The target, 8 protein (the sequence may be one domain of it): MTFGEMAGYTKRFHEIMQLDDQQLRSERLGNLMSDMEVRYQIPIFNKADFNQKNPHVFYLYRAVSQARSL
The starting nanobody, which is the first working design: QVQLQESGGGLVQTGGSLRLSCKASGRTSSILSMAWSRQAPGKQREFVASIWPRLGLTYYSGSVKGRFTVSRDNAKETVYLQMNDLKPEDSAVYYCAADRDDDGYYSGDFYIYWGRGTQVTVSS

Here is the predicted structure of the unmutated complex.
Amino acid sequence: MTFGEMAGYTKRFHEIMQLDDQQLRSERLGNLMSDMEVRYQIPIFNKADFNQKNPHVFYLYRAVSQARSL
Amino acid sequence: QVQLQESGGGLVQTGGSLRLSCKASGRTSSILSMAWSRQAPGKQREFVASIWPRLGLTYYSGSVKGRFTVSRDNAKETVYLQMNDLKPEDSAVYYCAADRDDDGYYSGDFYIYWGRGTQVTVSS
């Protein structure tokens, strides 16, 4: 993940978290997760190796996923 | 297993301040984030504030932005919610939540721990 990519995804996350509608917020966070999955080829299985090699992707993707439960 | 204990709730007058604490215990290593939510009687639980220290990110709901501040102790086992300029609509049970990495193994499995809550009542 480059600095520019990190900044772009973080900006989307910030904008989504400003939404008051909880259902819309969750849907937009889901879309952000899907975009990251495609962009970084986030694996379905054996995630530990990917996550250890891609810590910034891991932390941001997990933050977005957790935010859907908030 | 992680257990979360909220404290600092109580009765306060409109315009007043409270500071909530959430202490994590048990297997607290690799806690990645902590958050506050609240629920008033007959209402859905709503997001209040969250902190992701490794990302340098904090977020606030529109209803509390500018009045509430979330922070984390250097020990990383306690999160705080400083609530200023309190209003009657802030009255609710406040819940702490935590997300942790599987003891640093980067498994990616999600497990959110919730506290039992602390009551905040703001009188007019």

No one has measured binding here: the structures and the effects described are all computed by a structure prediction model.

The site on the target is mostly helical and has two characters. One part is greasy: F13, M17, A63, A67 and, in a loop, L70. The other is more polar: R62, which is positively charged, with Q66, N51 and Q52. The aromatic residues F58 and Y59 add flat surfaces. In the starting model, the nanobody's CDR2 covers much of the greasy part, CDR3 reaches the polar part, and CDR1 and framework residue F47 help to cover L70.

Each design below changes the working design. If it is predicted to be better, its substitutions are carried forward; otherwise the working design stays as it is. Both chains are numbered sequentially. They share some numbers, so each residue is assigned to its chain.

### D99E and S107V

What happens when an acid in CDR3 grows longer (D99E) while a small polar residue in the same loop turns greasy (S107V)?

The pair ranks worse in the predictions, and the working design stays. The binder's D99 forms a salt bridge with target R62 and also touches Q66, while S107 only grazes K47 and N51. With both substitutions the model places the complex without confidence, so there are no new contacts to read. Glutamate keeps the negative charge, so charge loss is not the explanation, and the two effects cannot be separated.

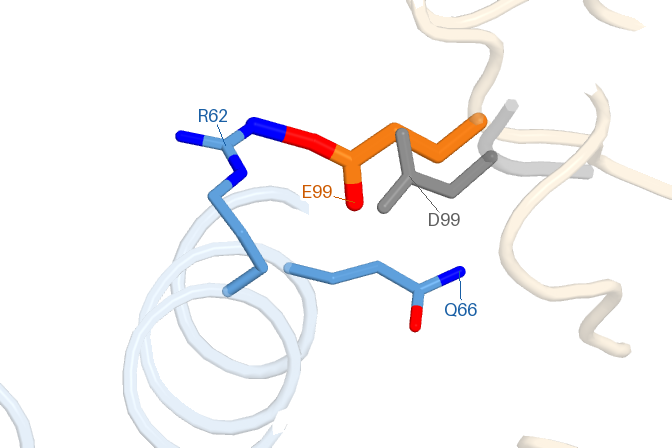
Close-up of D99E, with the old side chain in gray, the new one in orange and target residues R62 and Q66 in blue. Dashes in these pictures mark polar contacts in a single prediction; the description keeps to bonds found in a majority of the models.

### D99H

Can histidine stand in for the aspartate at position 99?

This substitution is predicted to be very harmful and is not kept. D99 pairs its negative charge with target R62 and lies against Q66. Histidine brings no negative charge, which probably costs the salt bridge, though the model gives no trustworthy pose in which to check.

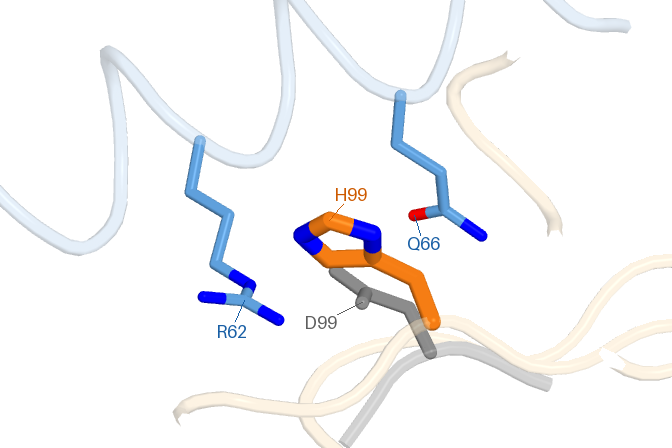
Close-up of D99H, laid onto the earlier design's pose, with target residues R62 and Q66.

### F110I

Near the end of CDR3, should a flat aromatic side chain give way to a branched aliphatic one?

Predicted affinity increases, and I110 joins the working design. Phenylalanine and isoleucine both rest against target R62, so the direct contact hardly changes. Elsewhere, the binder's L55 reaches F13, L57 reaches H14 and Y59 hydrogen-bonds to R25, while F47 leaves M17 and Y59 leaves F13 and H14. This mixed exchange doesn't clearly explain the gain; it shows only that an aromatic ring is not needed here.

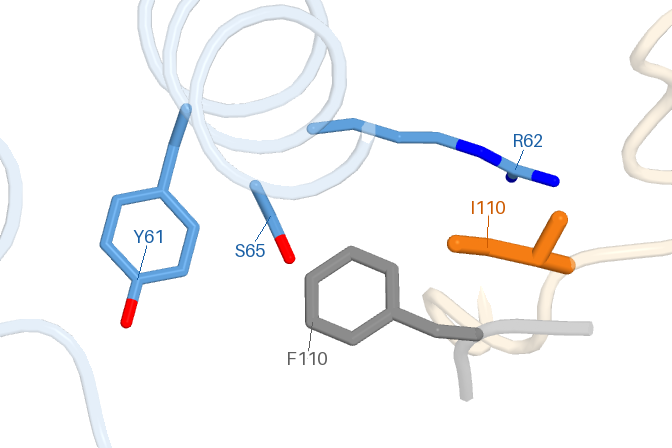
Close-up of F110I, with target residues Y61, R62 and S65.

### P53F and Y106V

What if CDR2 gains an aromatic ring (P53F) while CDR3 loses one (Y106V)?

The result is a far poorer predicted binder, so neither substitution is kept. Position 53 has no lasting contact before or after. Y106 makes a backbone hydrogen bond to target N51 and lies against N51, Q52 and F58; V106 merely brushes K47 and A48. The whole pose shifts, and the binder's W52 trades F13, A67 and L70 for Y59 and R62. Valine's smaller, non-aromatic side chain may fill the space poorly, but P53F could also contribute.

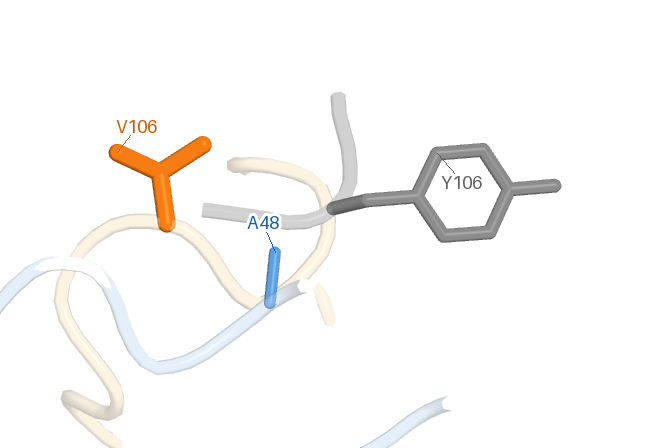
Close-up of Y106V, with the old binder laid onto the new pose and target residue A48.

### D99R

What does reversing the charge at position 99 do?

It is predicted to be very harmful, and D99 remains. In the current model D99 lies against target Q66, with R62 nearby. Arginine would put a second positive charge close to R62, and repulsion is a likely reason that no reliable pose emerges.

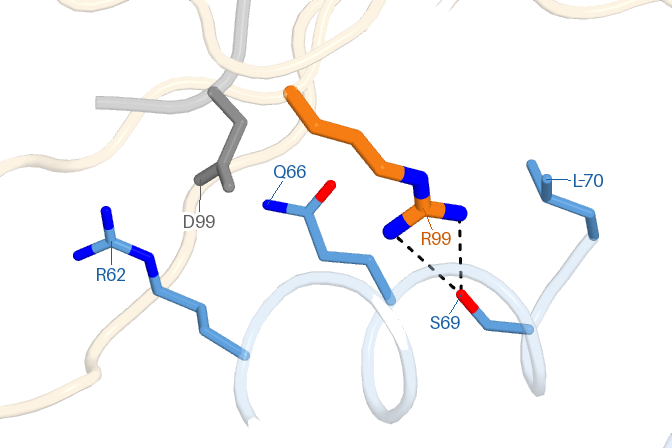
Close-up of D99R, with target residues R62, Q66, S69 and L70.

### S107G

Does the small serine at position 107 matter, or will glycine do?

The glycine design ranks worse in the predictions, and serine stays. S107 makes only fleeting contact with target K47, A48 and N51, and G107 makes none that lasts. Glycine has no side chain to offer and gives the loop more freedom, which may account for the loss, though the contacts at stake are slim.

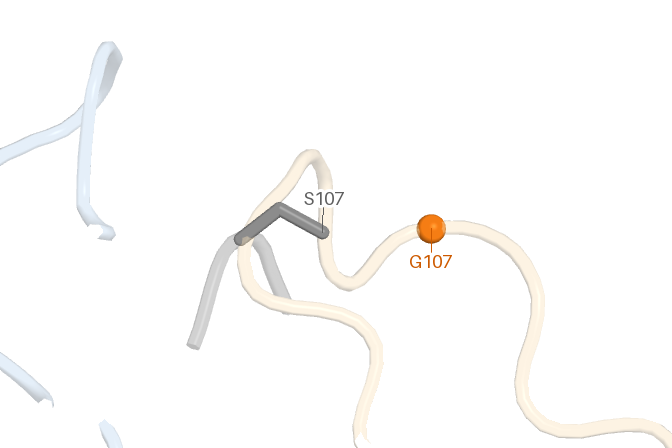
Close-up of S107G, with the old binder laid onto the new pose and no target residue close enough to be drawn.

### Y59F and D109N

Suppose CDR2 loses a hydroxyl (Y59F) and CDR3 loses a charge (D109N). Does the pair help?

It is a better predicted binder, and both substitutions are carried forward. The binder's Y59 touches target M17 and L70 and hydrogen-bonds to R25; F59 instead settles against F13 and H14. Position 109 has no steady contact in either model. The pose shifts, bringing side-chain hydrogen bonds from S37 and R45 to the backbones of L70 and S69, while W52 leaves F13 and A67. A purely greasy ring plausibly suits F13, but this design alone cannot divide the credit.

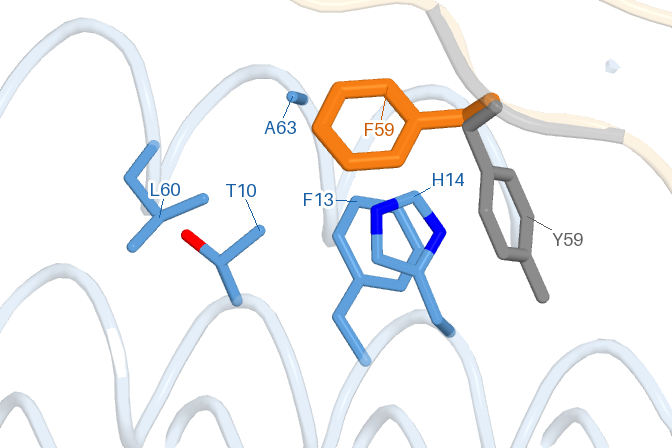
Close-up of Y59F, with the old binder laid onto the new pose and target residues T10, F13, H14, L60 and A63.

### W52Y

In the middle of CDR2, is tryptophan's larger ring system better than tyrosine's ring and hydroxyl?

Tyrosine is predicted to be helpful, and Y52 enters the working design. W52 lies against target R62, A63 and Q66; Y52 keeps A63 and hydrogen-bonds to Q66. Around it, the binder's A35 meets L70 and F59 meets M17, while S33 gives up its own hydrogen bond to Q66. Tyrosine may suit the spot by pairing an aromatic face with a polar group for Q66.

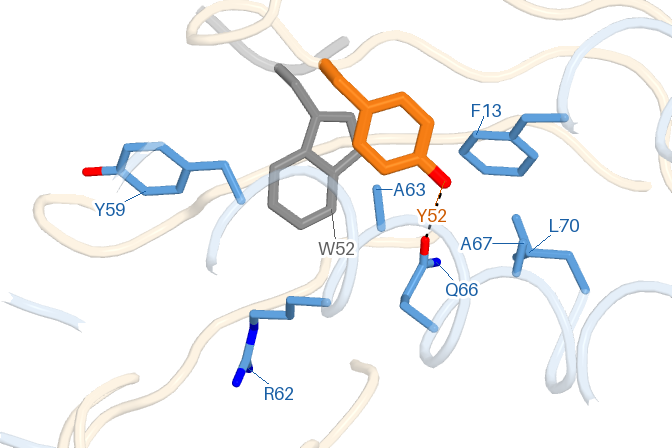
Close-up of W52Y, with target residues F13, Y59, R62, A63, Q66, A67 and L70.

### D99G

If the side chain at position 99 is removed altogether, how much is lost?

Predicted affinity decreases, and aspartate is retained. D99 holds a salt bridge with target R62 and lies against Q66, whereas G99 only skims Q66. The binder's S33 regains a hydrogen bond to Q66, but Y52 loses its own and R54 loses the one to target Y59. The missing negative charge is the simplest explanation.

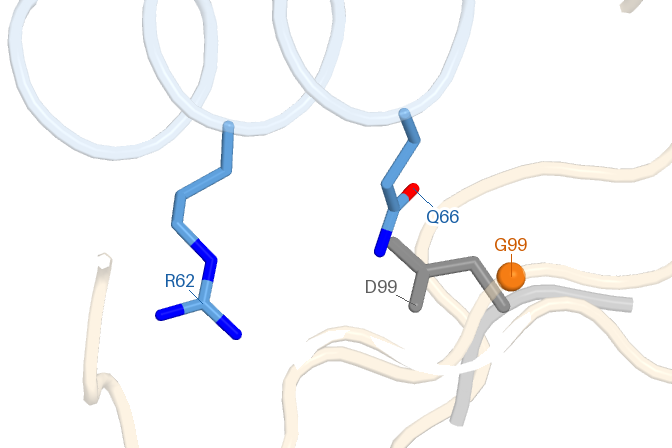
Close-up of D99G, with target residues R62 and Q66.

### I110L

Does it matter where the aliphatic side chain at position 110 branches?

Apparently not: leucine is predicted to be harmless, with about the same rank, and the working design keeps isoleucine. I110 touches target R62, S65 and Q66; L110 holds the first and last. The two side chains are alike in size and greasiness, which fits the even result.

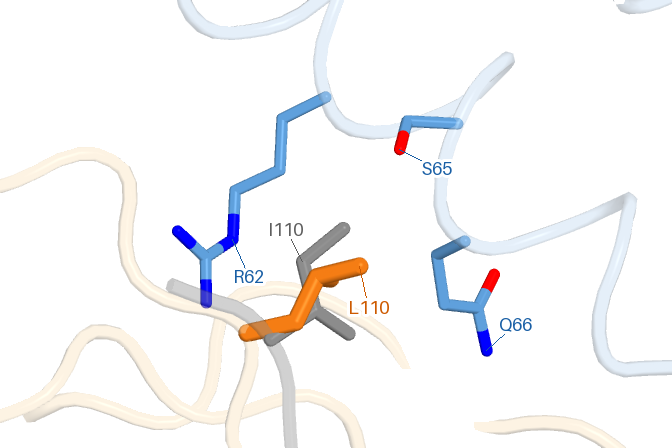
Close-up of I110L, with target residues R62, S65 and Q66.

### Y52T

Can threonine, which has a hydroxyl but no ring, replace the tyrosine at position 52?

It ranks far worse in the predictions, and Y52 stays. Tyrosine rests on target A63 and hydrogen-bonds to Q66. Threonine is much smaller and has no aromatic face, so it probably cannot cover the same surface. The model finds no pose it can trust.

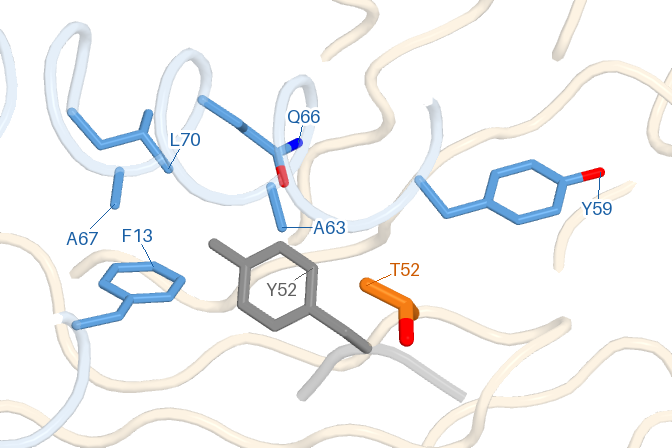
Close-up of Y52T, with target residues F13, Y59, A63, Q66, A67 and L70.

### F59Y

What if the hydroxyl returns to position 59, with N109 left in place?

The design is a poorer predicted binder, so F59 stays. Tyrosine still covers target F13, H14 and M17, and even adds a side-chain hydrogen bond to the backbone of T10. Elsewhere, the binder's K65 leaves Q18 and I110 leaves Q66. Placing a polar group in greasy surroundings may cost more than the new bond returns. This also suggests that phenylalanine contributes to the earlier gain, while D109N remains untested alone.

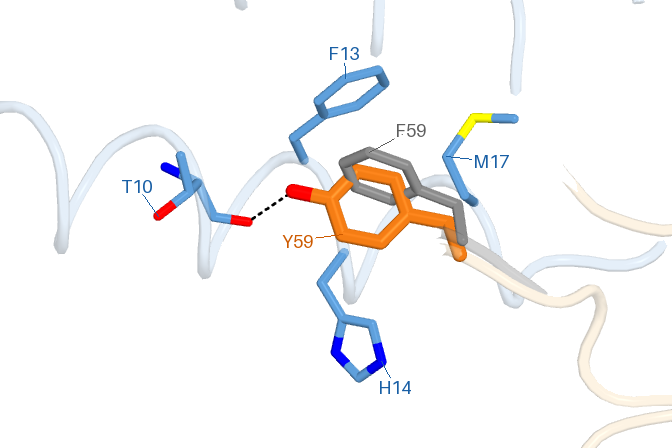
Close-up of F59Y, with target residues T10, F13, H14 and M17.

### D101W

Would a large aromatic residue at position 101 of CDR3 find something to hold?

It does find contacts, yet it is predicted to be very harmful and is dropped. D101 only grazes target R62, while W101 lies against both F58 and R62. Meanwhile the binder's I110 loses S65 and Q66. The bulk of tryptophan probably disturbs its neighbors, so added contact is no guarantee of a better prediction.

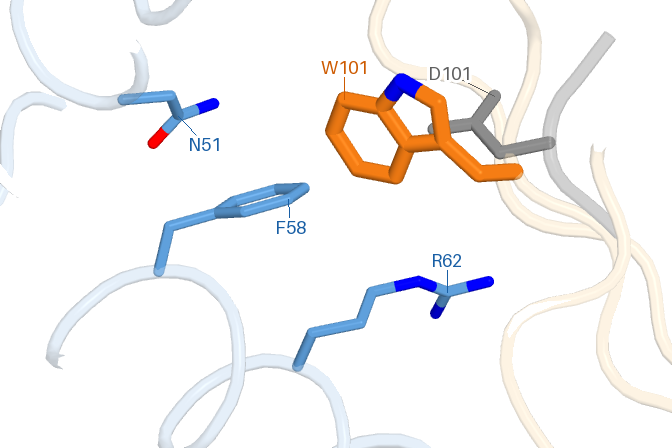
Close-up of D101W, with target residues N51, F58 and R62.

### R54K and Y111F

How does the interface respond to two conservative substitutions, R54K in CDR2 and Y111F in CDR3?

Together they are predicted to be harmless, neither gaining nor losing noticeably, and the working design is unchanged. R54 both hydrogen-bonds to target Y59 and lies against it; K54 keeps only the second contact. F111 gains a faint touch on R62. Lysine preserves the positive charge, which may soften the change, but small opposing effects could also be hidden in the pair.

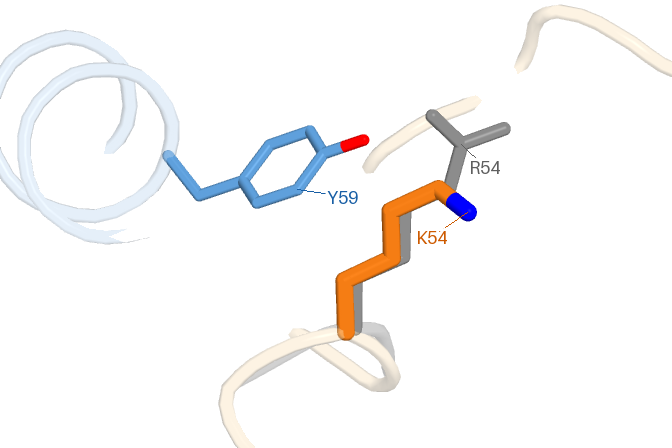
Close-up of R54K, with target residue Y59.

### S50D

At the start of CDR2, can serine become an acid?

Predicted affinity decreases sharply, and S50 remains. Serine just brushes target L70. Aspartate would bring a negative charge beside that greasy side chain, a plausible mismatch, and the model no longer settles on a dependable pose.

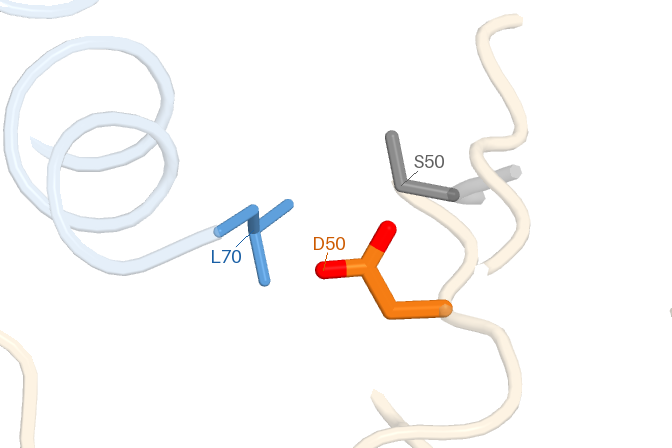
Close-up of S50D, with target residue L70.

### A35L and S107I

Do larger greasy side chains in CDR1 (A35L) and CDR3 (S107I) improve the fit?

The pair ranks far worse in the predictions, and neither is kept. A35 lies against target L70, but L35 holds no steady contact. I107 reaches Y61, where S107 had only skimmed K47. The pose shifts, and the binder's F47 loses M17 while R45 loses its hydrogen bond to the backbone of S69. Extra bulk may force this movement, though which substitution is responsible stays open.

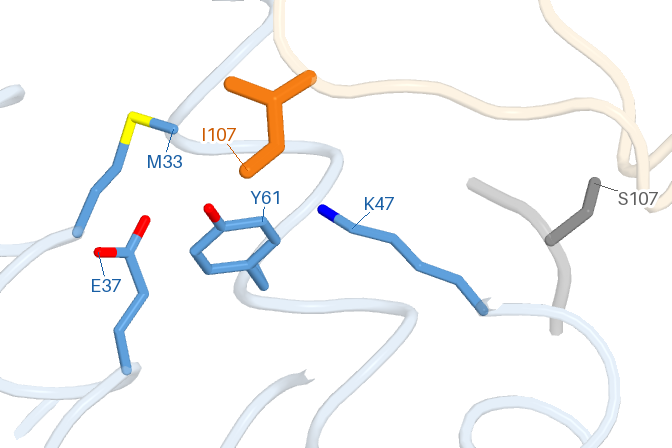
Close-up of S107I, with the old binder laid onto the new pose and target residues M33, E37, K47 and Y61.

### Y52F

What is the hydroxyl of Y52 worth by itself?

A great deal, according to the model: phenylalanine is a far poorer predicted binder, and Y52 stays. The ring still rests on target A63, but the hydrogen bond to Q66 is gone. As the hydroxyl is all that was removed, the loss of that polar contact is the likely reason.

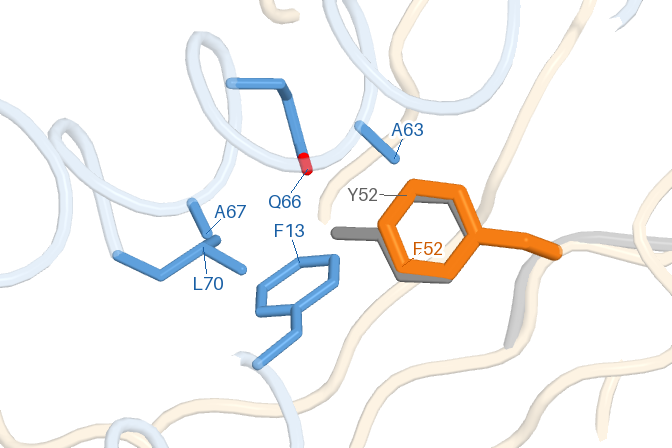
Close-up of Y52F, with target residues F13, A63, Q66, A67 and L70.

### A97Y

Can a tyrosine be fitted at position 97, at the start of CDR3?

The substitution is predicted to be very harmful and is rejected. A97 touches nothing steadily, and Y97 adds only a faint contact with target L70. Other residues pay for it: the binder's A35 leaves L70, F47 leaves M17, and R45 loses its bond to the backbone of S69. A large side chain probably crowds this place.

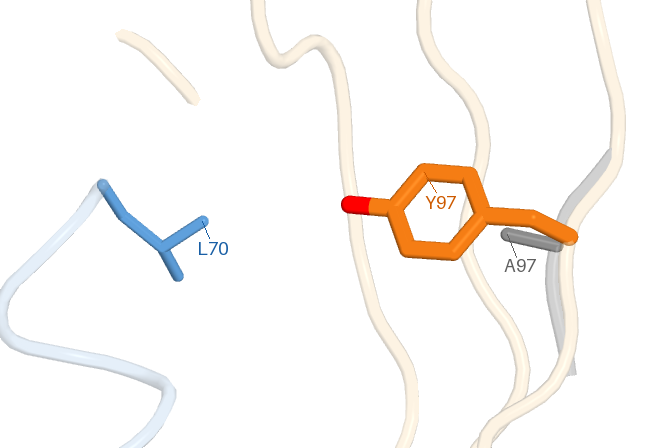
Close-up of A97Y, with the old binder laid onto the new pose and target residue L70.

### D99H and D101T

What if both acids go at once, D99H together with D101T?

This design ranks far worse in the predictions, and the working design stands. D99 loses its salt bridge with target R62, and H99 only grazes Q66; position 101 skims R62 before and after. The binder's Y106 also loses its backbone hydrogen bond to N51. The missing charge at 99 is a likely cause, in line with D99H alone, but the share due to D101T is unknown.

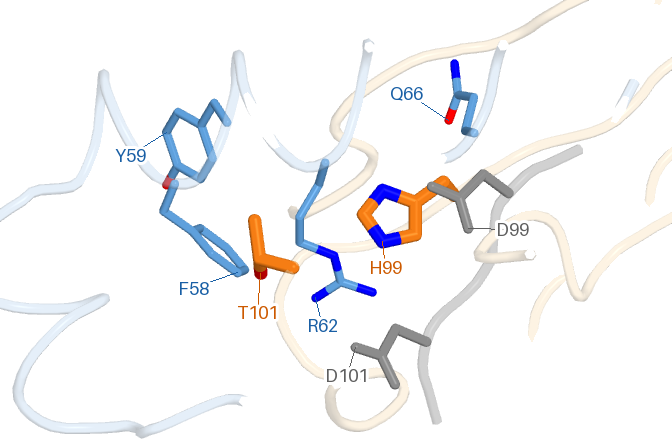
Close-up of D99H and D101T, with target residues F58, Y59, R62 and Q66.

### The design that remains

The overall best design carries F110I, Y59F, D109N and W52Y, and is a far better predicted binder than the starting nanobody: QVQLQESGGGLVQTGGSLRLSCKASGRTSSILSMAWSRQAPGKQREFVASIYPRLGLTFYSGSVKGRFTVSRDNAKETVYLQMNDLKPEDSAVYYCAADRDDDGYYSGNIYIYWGRGTQVTVSS

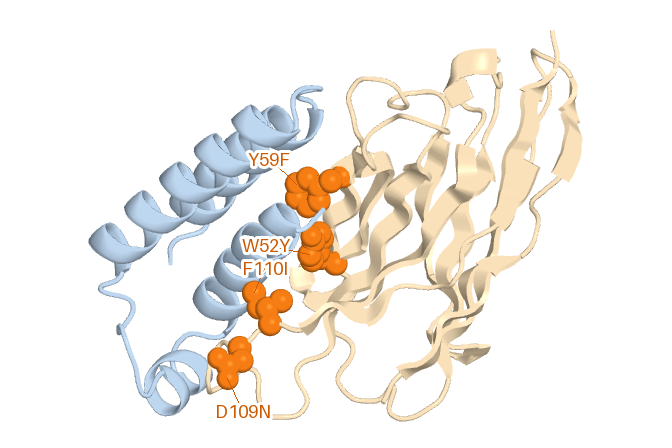
The whole final complex, with the target in pale blue, the binder in pale orange and the side chains that differ from the start as orange spheres.

### What this target wants from a binder

The predictions favor an acid facing target R62. At position 99, histidine, arginine and glycine all lose, so aspartate is the safest choice; glutamate was tried only alongside S107V. Beside A63 and Q66, position 52 wants both an aromatic ring and a hydroxyl: tyrosine ranks above tryptophan, and losing either feature is costly. Against F13, H14 and M17, position 59 favors phenylalanine over tyrosine.

At position 110, a medium-sized aliphatic residue is favored near R62 and Q66, with isoleucine and leucine about equal. Y106 is worth keeping for its contacts with N51 and Q52, although its only replacement came with P53F. R54 and Y111 seem tolerant of close relatives, at least when changed together.

What should be avoided? The predictions speak against large aromatic residues at 97 and 101, and against a negative charge at 50, next to L70. Serine is the prudent choice at 107: glycine alone does worse, and the larger greasy residues fail in company with other substitutions. The broader lesson is to match charge to R62, polarity to Q66 and greasy surface to F13 and M17, and not to judge a substitution by the contacts it adds.